The target was an IS200-like transposase protein from Planctomycetota. The modelled binding site was a surface of loops and helices that combined nonpolar patches with charged side chains, and the binder was a nanobody (VHH).

Target sequence: MPRSARASAGGYCYHVMNRGNARAEVFHKPADFEAFLAIAAEAMVRVPMRVLAYCLLPNHFHLVLWPREDGDLSRWMHWLMTSHVRRYLRHYHSSGHVWQGRFKAFPIQEDEHLLRVIRYVERNALRAGLAERAEAWPWSSLRTFADGPALDPGPAPRGADWLAFVNAPMTDAELAAIRLSVKRDRPYGADAWTRDTARLLGLEYSLQPRGRPRRVRVEDAVGEDDTTQTT

Starting nanobody sequence: QVQLVESGGGMVQPGGSLRLSCAASGFSVLLYFMSWVRRAPGKGPEWVSTIRPVDGKTSYAESVEGRFTISRDNAKNTLYLQMNSLKPEDTALYYCAKRLGDREERISDYWGQGTQVTVSS

Residues were numbered sequentially along each chain, without an antibody scheme. At the start, CDR1 of the nanobody lay against target residues including E25, H28, P30, P58 and L130, CDR2 met P138 and W139, and CDR3 reached R123, R127 and R179.

All structures and outcomes came from comparing predicted complexes, and none was measured. Each trial made one mutation in the working design, the best variant up to that point, and was judged against it.

## Trial 1: R106E

R106E, in CDR3, was computed to be unfavorable and was discarded. Binder R106 had made no persistent contact with the target, yet the glutamate variant could not be placed reliably. No lost contact explained the cost of this charge reversal.

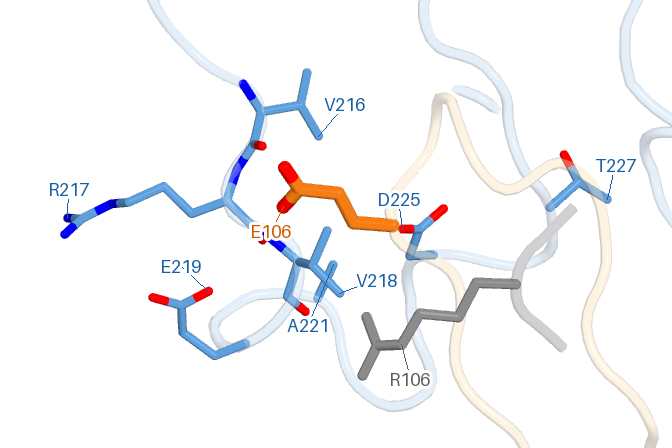
R106E overlaid on the earlier pose, with the old side chain in gray, the new one in orange and target residues, including R217, E219 and D225, in blue. In every panel, a dashed line is a polar contact in that particular model; the description keeps to bonds found in a majority of the models.

## Trial 2: K98H

The CDR3 mutation K98H was predicted to be neutral and was not kept. Neither side chain engaged the target consistently. The nanobody shifted, bringing its D102 against target R127 and its E104 against target P169, while its L31 left target W139. These changes may have offset each other.

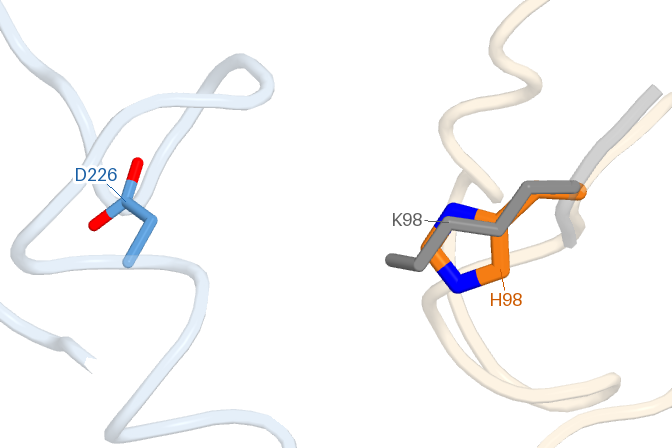
K98H, shown with target D226.

## Trial 3: F33Y

F33Y, in CDR1, was predicted to be strongly deleterious and was rejected. Binder F33 had rested against target G129, L130 and E132, whereas the tyrosine variant had no dependable binding mode. Tyrosine adds only a hydroxyl, which suggested that this loop offered little room, or no hydrogen-bond partner, at the ring tip.

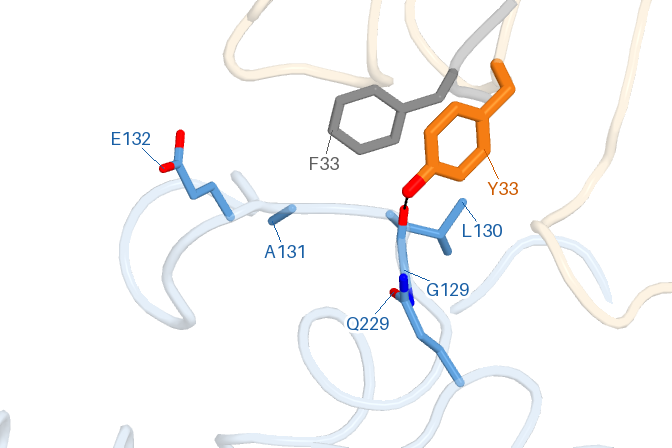
F33Y, shown with target G129, L130, A131 and E132.

## Trial 4: G101N

G101N, in CDR3, was computed to be highly unfavorable and was dropped. The glycine had only grazed target A128, and with asparagine the placement of the nanobody became uncertain. A side chain here may have crowded the target or disturbed a backbone turn suited to glycine.

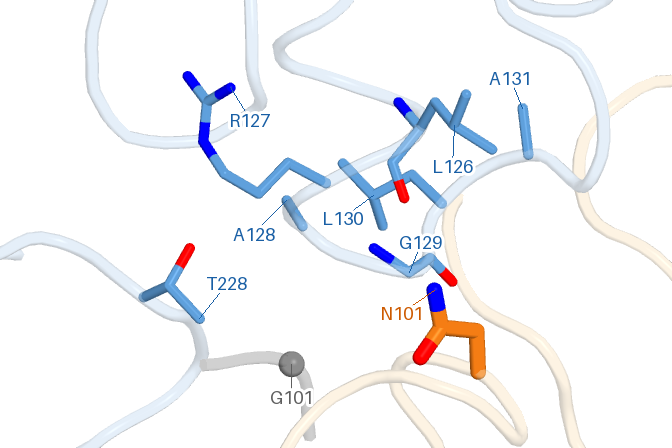
G101N overlaid on the earlier pose, with target residues L126 to A131.

## Trial 5: E104W

The CDR3 mutation E104W was predicted to be strongly deleterious, leaving the working design unchanged. Binder E104 had formed a salt bridge with target R179 while lying near the like charge of target D172. No reliable complex emerged with tryptophan, whose bulky ring probably suited these charged surroundings poorly.

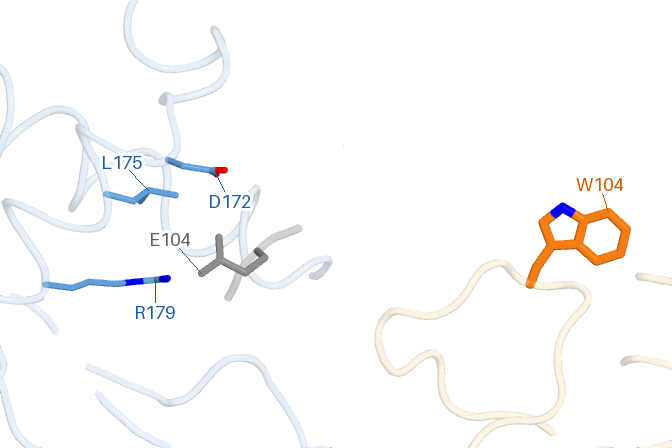
E104W overlaid on the earlier pose, with target D172, L175 and R179.

## Trial 6: R99M

R99M, in CDR3, was computed to be unfavorable and was set aside. The arginine had made only marginal contact with target G129, but the methionine variant lacked a well-defined pose. So small a contact did not account for the result.

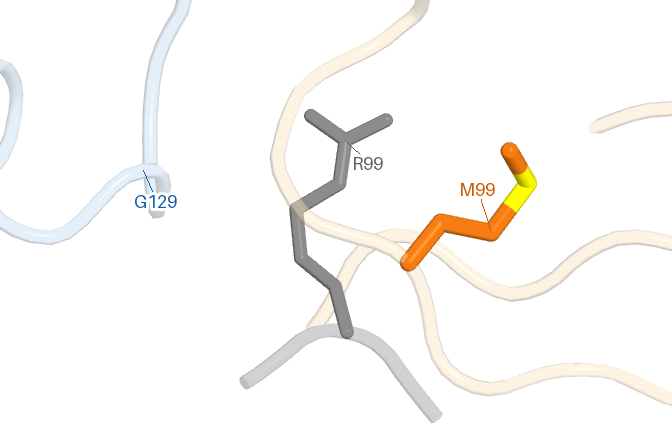
R99M, shown with target G129.

## Trial 7: Y32M

In CDR1, Y32M was predicted to be deleterious and was not adopted. Binder Y32 had hydrogen-bonded to target E25 and packed against E25, P58 and L130. With methionine, the complex was no longer modelled with confidence, plausibly because the flexible side chain supplied neither a flat ring nor a hydrogen-bond donor.

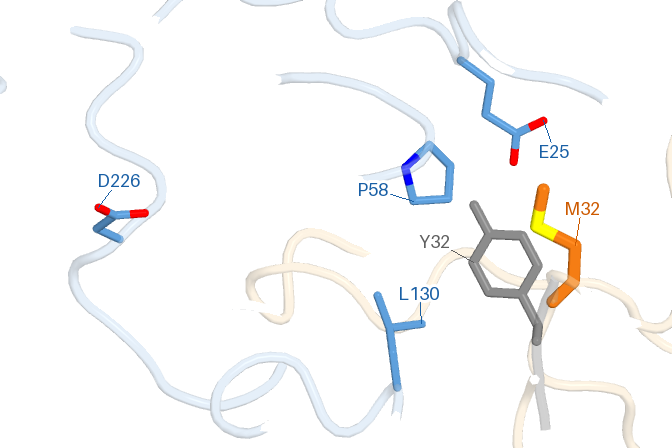
Y32M, shown with target E25, P58 and L130.

## Trial 8: L30M

L30M, also in CDR1, was computed to be favorable and entered the working design. Both leucine and methionine lay against target P30, so no new partner explained the gain. The unbranched methionine may have fitted the proline ring more closely.

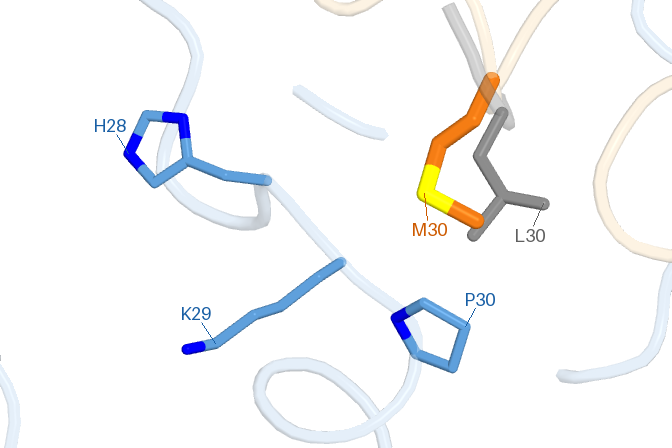
L30M, shown with target H28, K29 and P30.

## Trial 9: E104D

Shortening the CDR3 side chain with E104D was predicted to be neutral, and glutamate was retained. In the working design carrying M30, binder E104 no longer held a stable target contact. Aspartate formed a salt bridge with target R179 in a shifted pose, but that pairing evidently brought no net advantage.

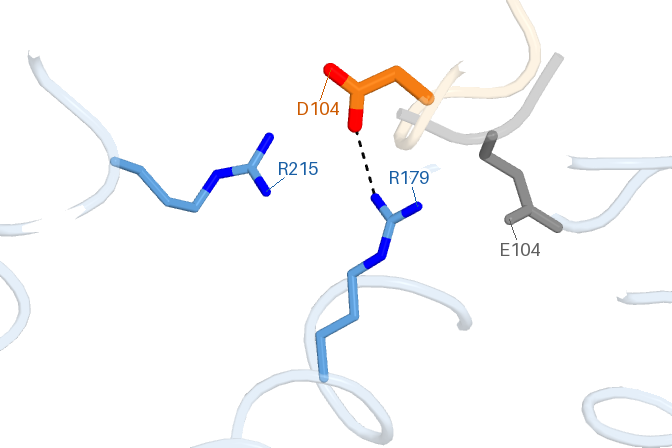
E104D, with the previous binder overlaid on the new pose, beside target R179 and R215.

## Trial 10: Y32T

The CDR1 mutation Y32T was computed to be highly unfavorable and was rejected. Tyrosine had bonded to target E25 and covered target P58 and L130, while the threonine variant could not be positioned convincingly. Threonine has a hydroxyl, but was probably too short to reach E25 or replace the ring's packing.

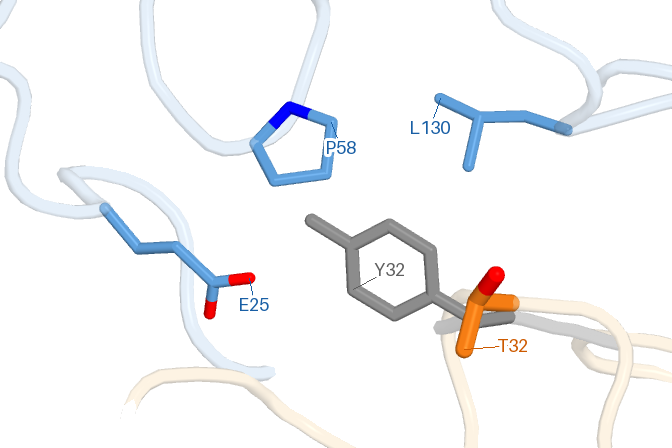
Y32T, shown with target E25, P58 and L130.

## Trial 11: E104N

E104N, in CDR3, was predicted to be beneficial and was carried forward with L30M. The glutamate had lacked a steady partner, and asparagine only brushed target D172, while neighboring binder E105 gained packing against target L175. A small, uncharged polar residue may have sat more comfortably near D172 than either acid or the large tryptophan.

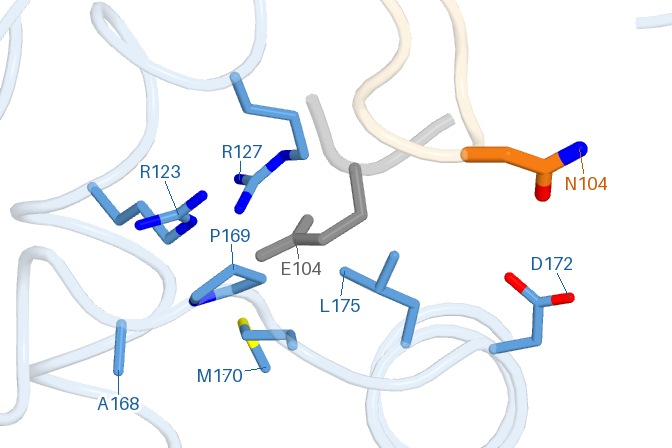
E104N, shown with target residues including R123, R127, D172 and L175.

## Trial 12: Y32W

Y32W, in CDR1, was predicted to be neutral, so tyrosine stayed. Tryptophan reproduced both the hydrogen bond to target E25 and the packing against target P58 and L130. Together with the methionine and threonine variants, this suggested that the position needed an aromatic ring bearing a hydrogen-bond donor.

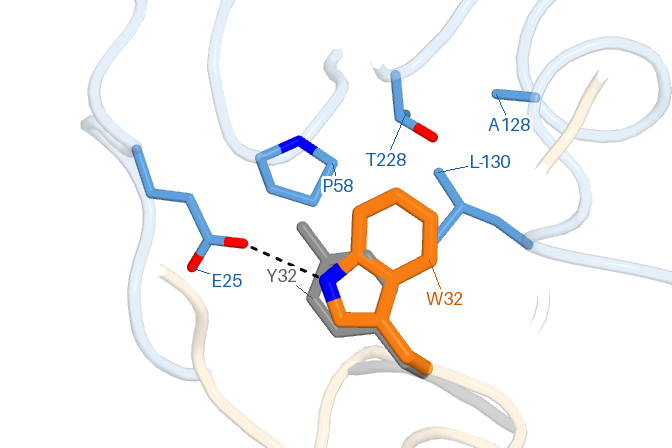
Y32W, shown with target E25, P58, A128 and L130.

## Trial 13: R103E

The CDR3 charge reversal R103E was computed to be favorable and joined the working design. Binder R103 had made a backbone hydrogen bond to target R179, with the two positive side chains close together. Glutamate kept that bond, added hydrogen bonds to target H60 and H62, and packed against H60, N124, R127 and A128.

As the pose shifted, binder F33 regained contact with target G129 and binder N104 bonded to target R179. Binder R99 lost a salt bridge to target E132, and binder E105 lost its salt bridge to target R123 and its packing against R127. Relief of repulsion and the new contacts apparently outweighed these losses.

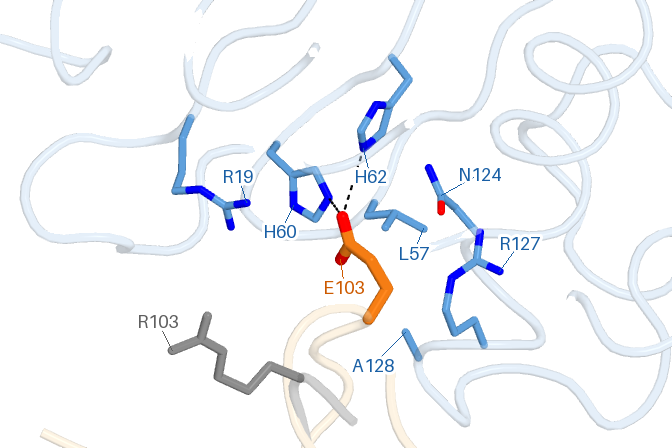
R103E, with the previous binder overlaid on the new pose, beside target H60, H62, N124, R127 and A128.

## Trial 14: V54Y

In CDR2, V54Y was predicted to be strongly deleterious and was discarded. Valine had sat against target P138 and W139, and tyrosine kept both contacts while also reaching target P30 and W137. The contacts alone did not explain the penalty, although the larger ring may have strained the surrounding fit.

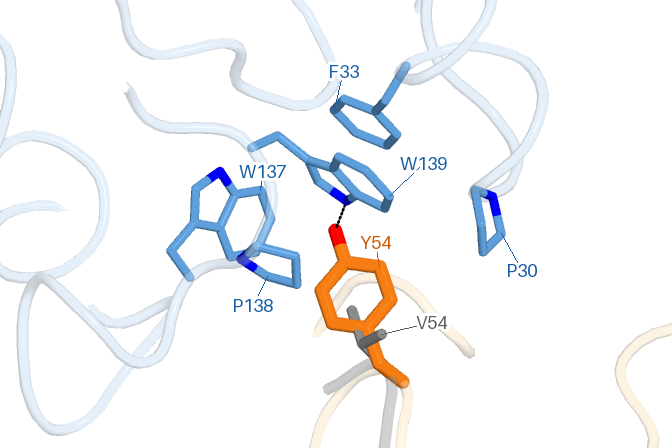
V54Y, shown with target P30, F33, W137, P138 and W139.

## Trial 15: L100N

L100N, in CDR3, was computed to be favorable and was kept. Leucine had no lasting target contact, and asparagine made only a glancing one with target A128 as the pose moved. The benefit was possibly indirect, arising from a change in the preferred shape of the loop.

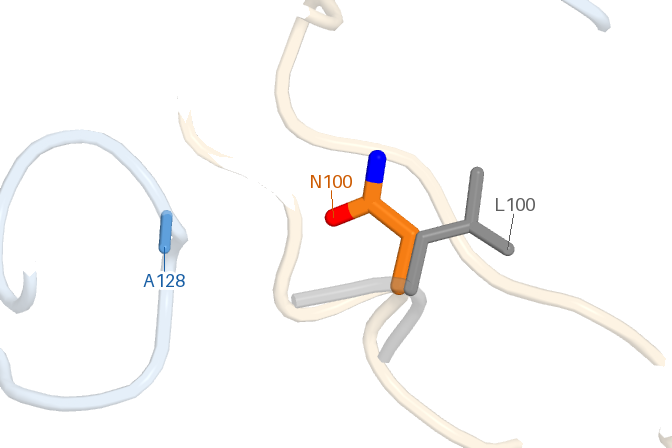
L100N, shown with target A128.

## Final design and target preferences

The highest-ranked variant combined L30M, L100N, R103E and E104N. Its interface was modelled with confidence and was computed to be far more favorable than that of the starting design.

Final nanobody sequence: QVQLVESGGGMVQPGGSLRLSCAASGFSVMLYFMSWVRRAPGKGPEWVSTIRPVDGKTSYAESVEGRFTISRDNAKNTLYLQMNSLKPEDTALYYCAKRNGDENERISDYWGQGTQVTVSS

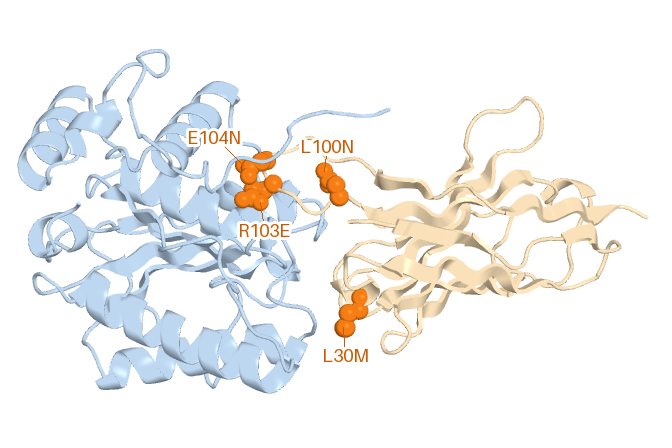
The whole final complex, with the target in pale blue, the binder in pale orange and the side chains that differ from the start as orange spheres.

The predictions favored a largely nonpolar and aromatic CDR1. Binder M30 covered target P30, binder L31 lay against target H28, F33 and P58, and binder S28 added hydrogen bonds to target E25 and H28. Position 32 called for an aromatic donor, tyrosine or tryptophan, to reach target E25 while covering P58 and L130. Phenylalanine was preferred at binder position 33, against the target loop from G129 to E132, and compact valine at position 54, against target P138 and W139.

In CDR3, the predictions favored glutamate at 103 facing target H60 and H62, a small neutral amide at 104 beside target R179, and asparagine over leucine at 100. They also supported keeping binder R99, G101 and R106, although only one alternative was tried at each. They argued against removing the ring at 32, adding a hydroxyl at 33, and placing large aromatic side chains at 54 or 104.